# Tuning a minibinder against a Staphylococcus phage protein

The target is a phage protein from Staphylococcus.

Target sequence: MIDGKYAIYNNETYKVASIHGNEVLLVTEDERAEEQGFIAQTKAHTVHTLYYKRVARDDLEELYELFQEARYEGAIFDYYQDSDGNQYIGTNDKEKANTFGFNRVDDSYYNKIVNDDEIDKIINRNHIE

Starting minibinder: DRFARYARLFREFVRDLERELGVSPPEDGRRKIAPDYIVVEFETPEGSVMVQAGRKGDSLFAFASVDSDSAEFVERVEALFAEFEEAAAR

Here is the predicted structure of the unmutated complex.
């Protein structure tokens, strides 16, 4: 899943765990980040150590958000995959979901499994000031 | 099932967040939901939050991302996420 906030710092791309004023907390699974001053932290429920670094927002080359969507039968939906590679399109809009025959999977969410030939994938990239 | 328990604890955490932040889906948030993957995103006047949990191969993962000018808001979200992580580790 590529959705989330990202930063470019020293010509490398990292995920963002938090933004608070001019403080940005970067995170990566790449152990080589310790050479760049990242601090290792192991969580009990993961198999990988995560590496964190708090930096000034002004030191970032870019700060942005990615959100993946897909076009299906002329309409736009959320796009994502599960761990088995099944492709989903989804929406929280009940009327839209009923129109396109989606299944309800939560109180406020509907989805449908799709094939590659049914969709056009879209990656939205939004700058974060 | 190890992921089923993880997902249940994560959904409880999401409900706790909804109460703590005073949000009402679908007006205040987005979701992406599959059998082994959940993402929830909230937008509030105090800040934005994205939380996710899922399966990656044989591993479980979770991640929280917070954007706010309020240190108290960040601390409230992080405390709830830490409670979920502690429960999941047991």
């Amino acid at each position: 899943m590529i959705d989330g906030k990202y930063a470019i710092y020293n010509n490398e791309t990292y995920k963002v765990a938090s933004i608070h004023g001019n403080e940005v907390l970067l995170v990566t699974e790449d152990e080589r980040a310790e050479e760049q001053g990242f601090i290792a932290q192991t969580k009990a429920h993961t198999v990988h150590t995560l590496y964190y670094k708090r930096v000034a927002r002004d030191d970032l080359e870019e700060l942005y958000e990615l959100f993946q969507e897909a076009r299906y039968e002329g309409a736009i939906f959320d796009y994502y995959q599960d761990s088995d590679g099944n492709q989903y399109i989804g929406t929280n809009d009940k009327e839209k979901a009923n129109t396109f025959g989606f299944n309800r999977v939560d109180d406020s969410y509907y989805n449908k499994i799709v094939n590659d030939d049914e969709i056009d994938k879209i990656i939205n990239r939004n700058h974060i000031e | 099932d190890r992921f089923a328990r993880y997902a249940r604890l994560f959904r409880e955490f999401v409900r706790d967040l909804e109460r703590e932040l005073g949000v009402s889906p679908p007006e205040d948030g987005r979701r992406k939901i599959a059998p082994d993957y959940i993402v929830v995103e909230f937008e509030t006047p105090e800040g934005s939050v994205m939380v996710q949990a899922g399966r990656k191969g044989d591993s479980l993962f979770a991640f929280a991302s917070v954007d706010s000018d309020s240190a108290e808001f960040v601390e409230r979200v992080e405390a709830l996420f830490a409670e979920f992580e502690e429960a999941a580790a047991r």

All structures and binding outcomes here are computational predictions, and none has been measured.

## 1. S59->E

Binder S59, in strand 4, only grazes target V47. Glutamate is predicted to leave binding about the same. Its longer side chain rests against V47 without evident benefit, so the starting sequence remains the working design.

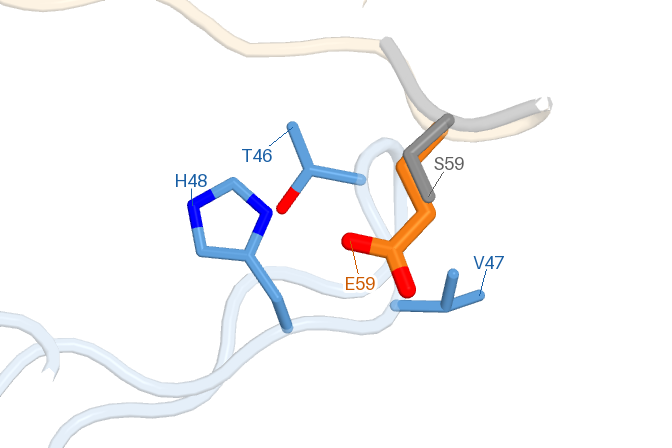
S59->E near target T46, V47 and H48, with the old side chain gray, the new one orange and target residues blue. Only one of the repeated predictions is pictured each time, with dashes for its possible hydrogen bonds; the text counts only contacts that most of the models share.

## 2. D28->N

Binder D28 sits in a loop with no consistent target contact. Predicted binding holds steady with asparagine. It finds no partner either, suggesting that this charge matters little.

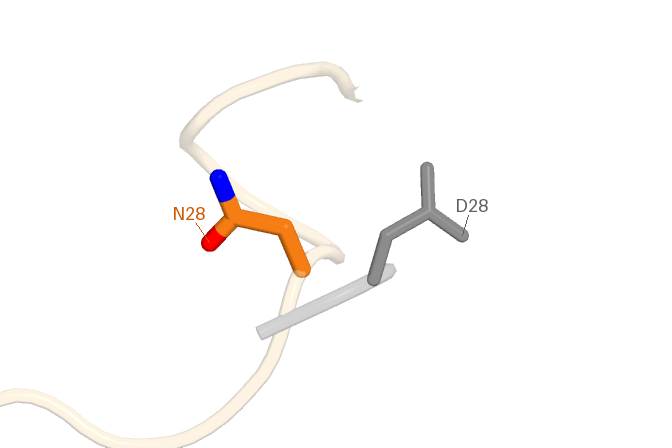
D28->N, with no target residue close enough to draw.

## 3. P26->L

In the same loop, the backbone of binder P26 hydrogen-bonds to target N92. Leucine makes little difference to predicted binding. It trades that bond for contact with target S108, perhaps a roughly even exchange.

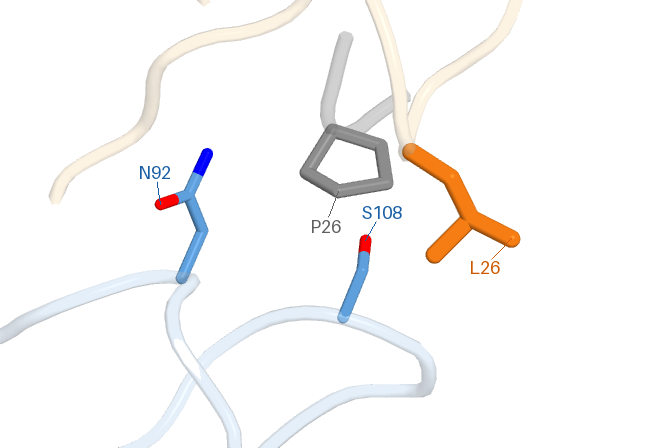
P26->L beside target N92 and S108.

## 4. D69->K

Binder loop residue D69 brushes target H20 and G21. Reversing its charge is predicted to neither improve nor impair binding. Lysine only skims H20, probably too lightly to matter.

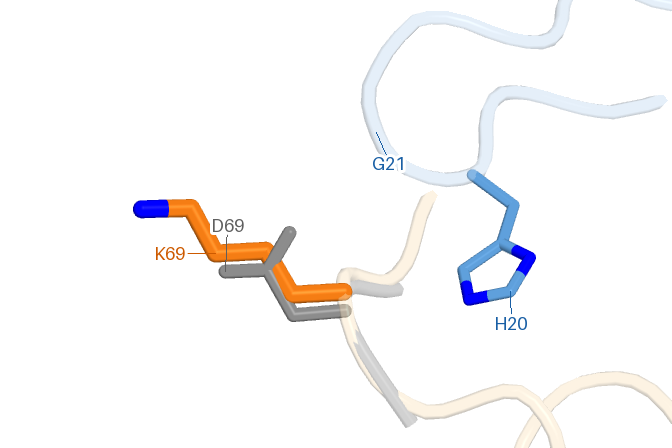
D69->K near target H20 and G21.

## 5. D69->M

Methionine now replaces binder D69 at the edge of target H20 and G21. Predicted binding is essentially unchanged. Methionine settles against G21 and binder R30 gains a salt bridge with target D78, so extra contacts need not make a better design.

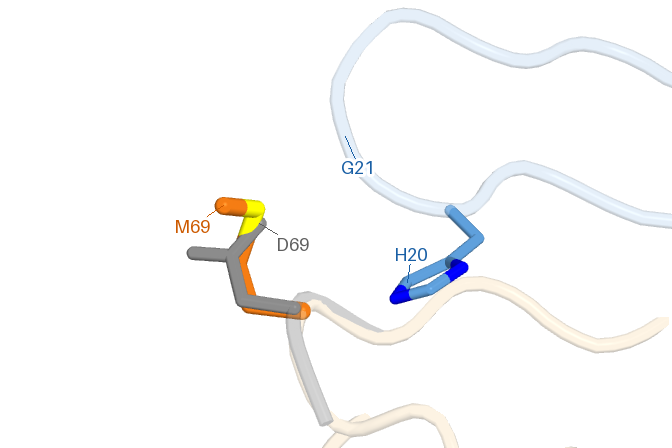
D69->M beside target H20 and G21.

## 6. P26->K

This variant puts lysine at binder P26, whose backbone bonds to target N92. Binding is predicted to stay level. Lysine merely brushes target N92 and S108, and binder G29 also loses its bond to N92, suggesting that both bonds are dispensable.

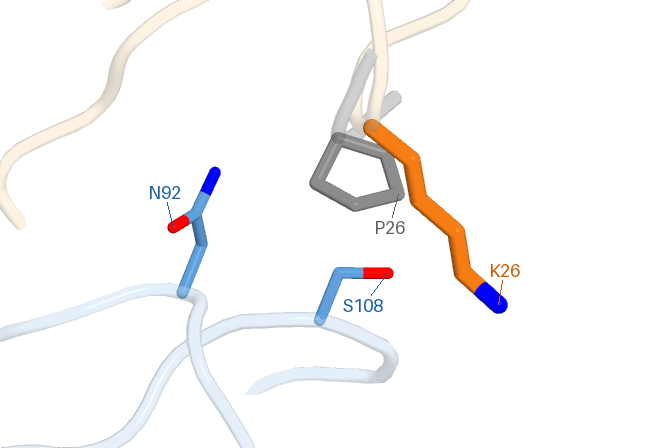
P26->K near target N92 and S108.

## 7. A71->V

Binder A71, in helix 2, lies just within reach of target H20. Valine has no appreciable effect on predicted binding. It meets H20 more fully, but the added surface may be too small to count. The working design is still the starting sequence.

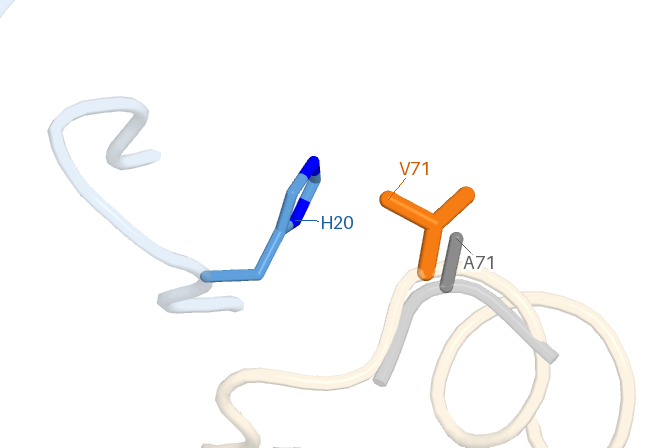
A71->V beside target H20.

## 8. D69->E

Glutamate lengthens binder D69, which lightly contacts target H20 and G21, while keeping its charge. The change is predicted to be neutral for binding. The same faint contacts remain, consistent with a tolerant position on the rim.

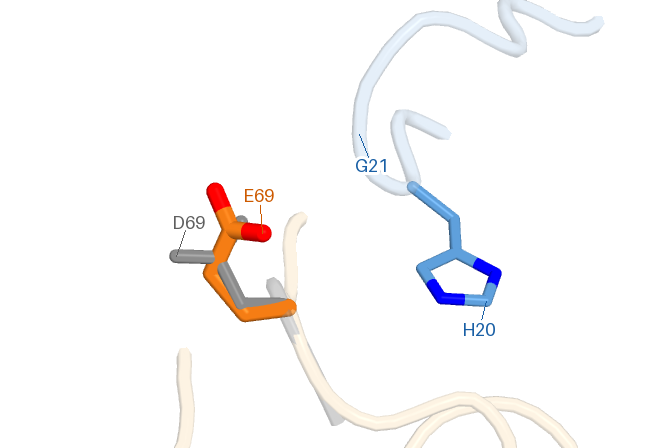
D69->E near target H20 and G21.

## 9. F61->R

Binder F61, in strand 4, makes only glancing contact with target T46. Arginine is predicted to improve binding, and it joins the working design.

R61 forms a salt bridge with target E29 and lies against target H48, which binder S59 now also contacts. The likely advantage is that a long, positive side chain can pair with an acidic residue that phenylalanine leaves unused. A few contacts elsewhere disappear, including binder P35 against target Y88.

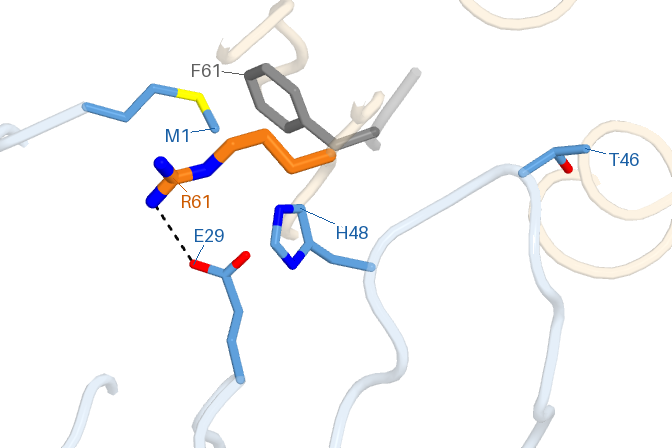
F61->R among target M1, E29, T46 and H48.

## 10. E78->L

In helix 2, binder E78 hydrogen-bonds to target S18 and forms a salt bridge with target R54. Predicted binding improves with leucine, so the working design now carries F61->R/E78->L.

L78 only grazes target A17, S18 and L25, and these contacts alone do not explain the gain. Possibly, stripping water from glutamate beside this partly nonpolar patch costs more than its polar bonds repay.

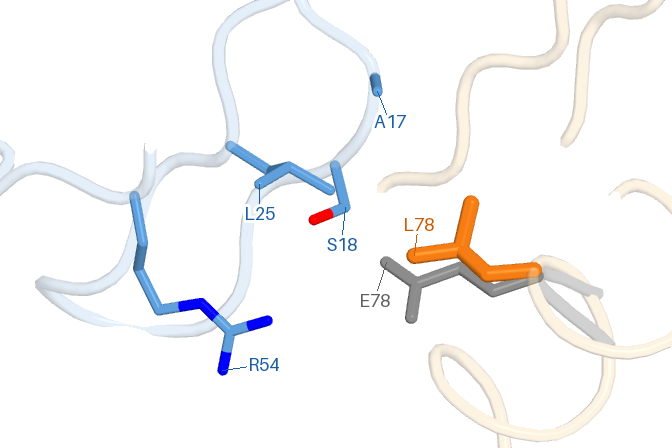
E78->L near target A17, S18, L25 and R54.

## 11. E86->T

Further along helix 2, binder E86 skims target T42. Threonine is predicted to impair binding sharply. It contacts target H45, while binder S59 loses contact with target H48 and binder L60 loses its backbone hydrogen bond to that residue. The change may disturb how strand 4 sits on the target.

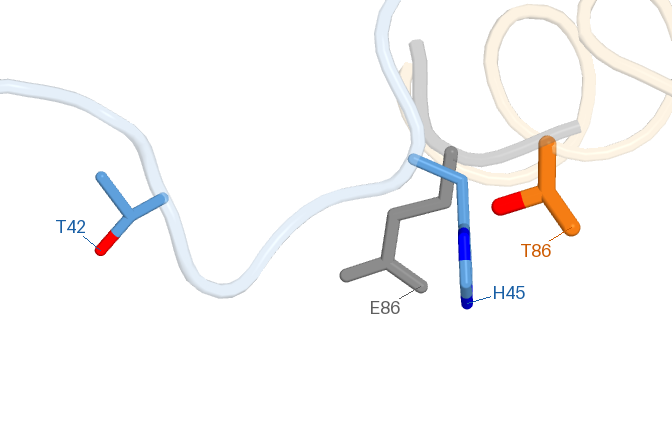
E86->T beside target T42 and H45.

## 12. E41->R

Binder E41, in strand 2, sits close to another negative charge, target E65. With arginine, predicted binding stays about the same, and the change is not kept. R41 forms a salt bridge with E65 and leans on target F67. Losses elsewhere, including the bond from binder S68 to target H20, may offset these gains.

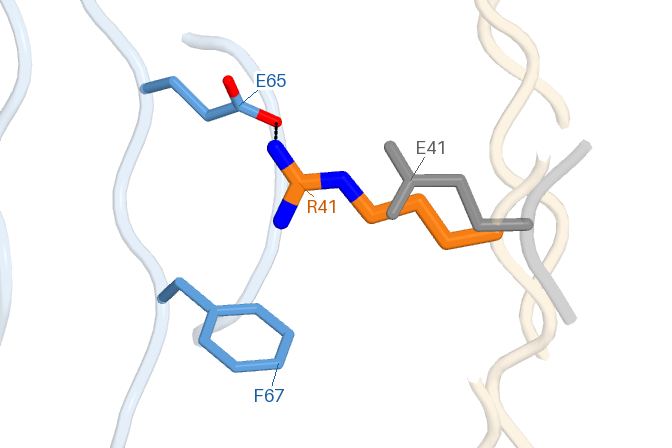
E41->R beside target E65 and F67.

## 13. A62->S

Binder A62, in strand 4, lightly touches target L50. Serine is predicted to impair binding severely. It has no stable target contact, and several other contacts drop away, including binder Y6 against target V47. A hydroxyl may be poorly accommodated here, though the contacts do not account for so large an effect.

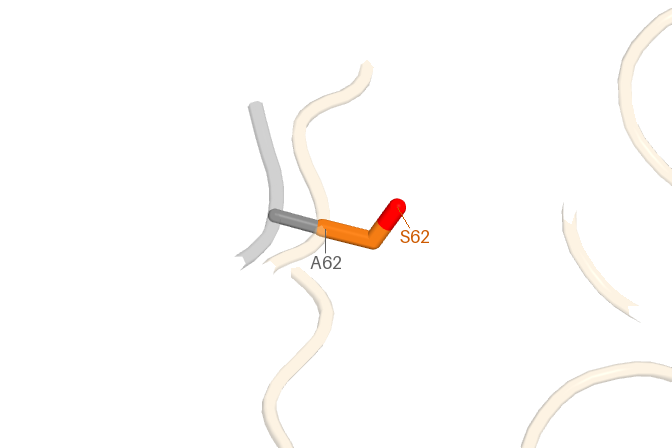
A62->S, with no target residue near enough to show.

## 14. S59->E

Glutamate returns to binder position 59, where serine now rests against target H48. This time it is predicted to impair binding greatly. E59 finds no lasting partner, and the backbone bond between binder L60 and H48 disappears. A change tolerated in the starting design probably becomes costly once this end of the strand is engaged.

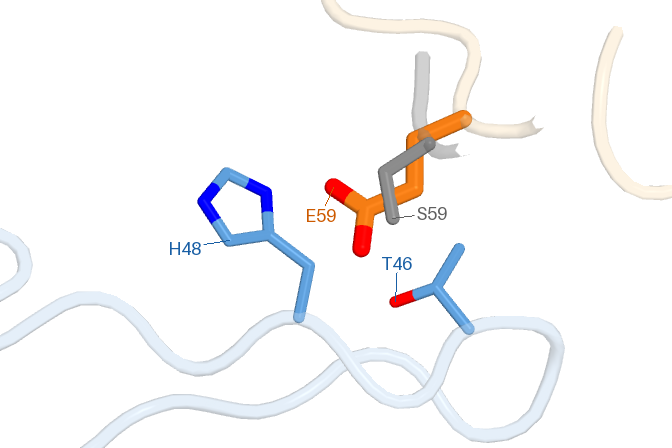
S59->E near target T46 and H48.

## 15. R61->F

Binder R61 pairs with target E29 and contacts target M1 and H48. Restoring phenylalanine, with L78 still present, strongly impairs predicted binding. The ring makes no consistent target contact, and binder L60 loses its bond to H48. This supports the idea that arginine helps anchor strand 4.

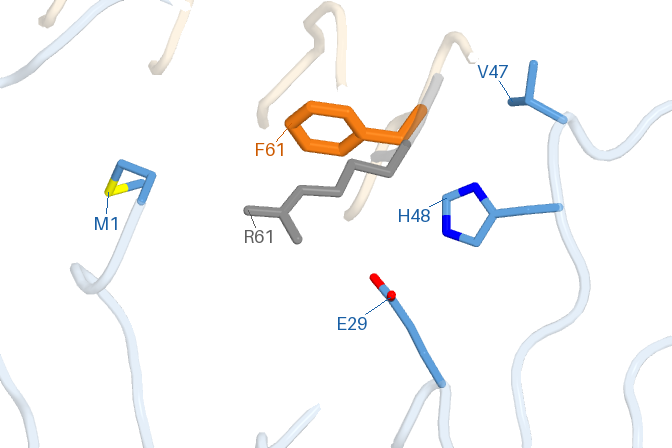
R61->F among target M1, E29, V47 and H48.

## 16. F63->R

Binder F63, also in strand 4, nestles among target M1, K15, E29 and L50. Arginine is predicted to impair binding substantially. The variant cannot be placed reliably on the target, so its contacts are unknown. The site probably suits a broad nonpolar ring better than a positive charge near K15, even with E29 nearby.

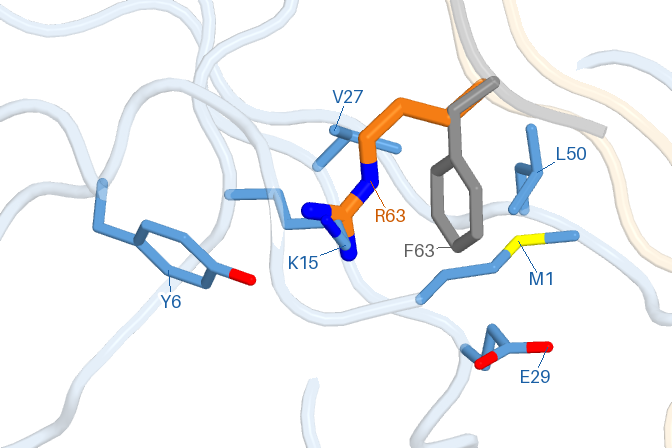
F63->R overlaid on the working design's pose, with target M1, Y6, K15, V27, E29 and L50.

## 17. R31->Q

In strand 1, binder R31 forms a salt bridge with target D106 and holds target Y109 through packing and a backbone hydrogen bond. Predicted binding falls steeply with glutamine. Both Y109 contacts survive, pointing to the lost charge pair as the likely cause. Binder R11 picks up D106, apparently without compensating.

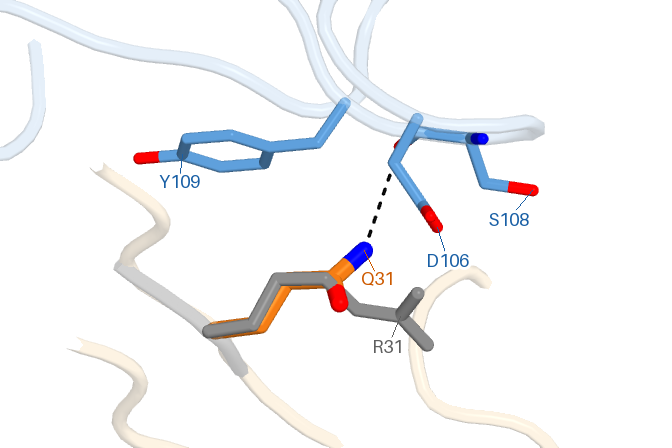
R31->Q near target D106, S108 and Y109.

## 18. A34->K

Binder A34, in strand 1, tucks against target Y80 and Y88. Lysine is predicted to impair binding heavily. It retains only the Y80 contact, and binder R31 loses its hold on target Y109. A long, charged side chain probably cannot fit where the methyl group does, and shifts the strand.

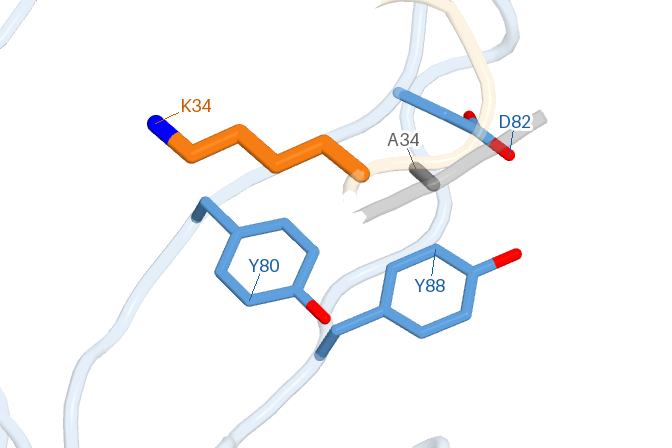
A34->K among target Y80, D82 and Y88.

## 19. R61->Y

Tyrosine replaces binder R61, the partner of target E29, M1 and H48. The change is predicted to impair binding by a wide margin. Like phenylalanine, tyrosine establishes no steady contact, suggesting that even a polar aromatic cannot stand in for arginine's charge and flexible reach.

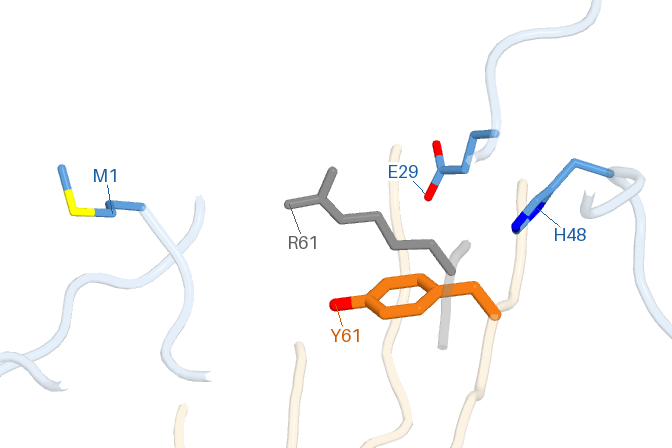
R61->Y near target M1, E29 and H48.

## What this target wants from a binder

The best design carries F61->R/E78->L and is predicted to bind far better than the start, with a confidently modelled interface.

Final sequence: DRFARYARLFREFVRDLERELGVSPPEDGRRKIAPDYIVVEFETPEGSVMVQAGRKGDSLRAFASVDSDSAEFVERVLALFAEFEEAAAR

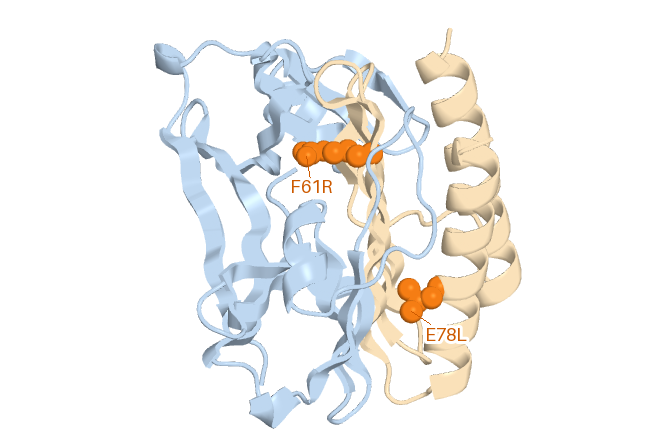
The final complex, with the target pale blue, the binder pale orange and the changed side chains R61 and L78 as orange spheres.

The predictions favor an interface carried by binder strands 1 and 4. In strand 1, they favor positive R31 facing target D106 and small A34 against target Y80 and Y88. Between them, binder K32 pairs with target D3 and binder I33 lies against target V105 and Y109, though neither position was varied.

In strand 4, they favor arginine at 61 reaching target E29, aromatic F63 beside target M1 and L50, and small S59 and A62. Backbone hydrogen bonds join binder L60 to target H48, and binder V66 and S68 to the target strand around I19. In helix 2, leucine is preferred to glutamate at 78, and glutamate to threonine at 86.

The changes to avoid remove the charge at binder 31 or 61, put bulky charged residues at 34, 59 or 63, or add a hydroxyl at 62. Binder positions 26, 28, 41, 69 and 71 tolerate the changes tried, but offer no predicted gain from them.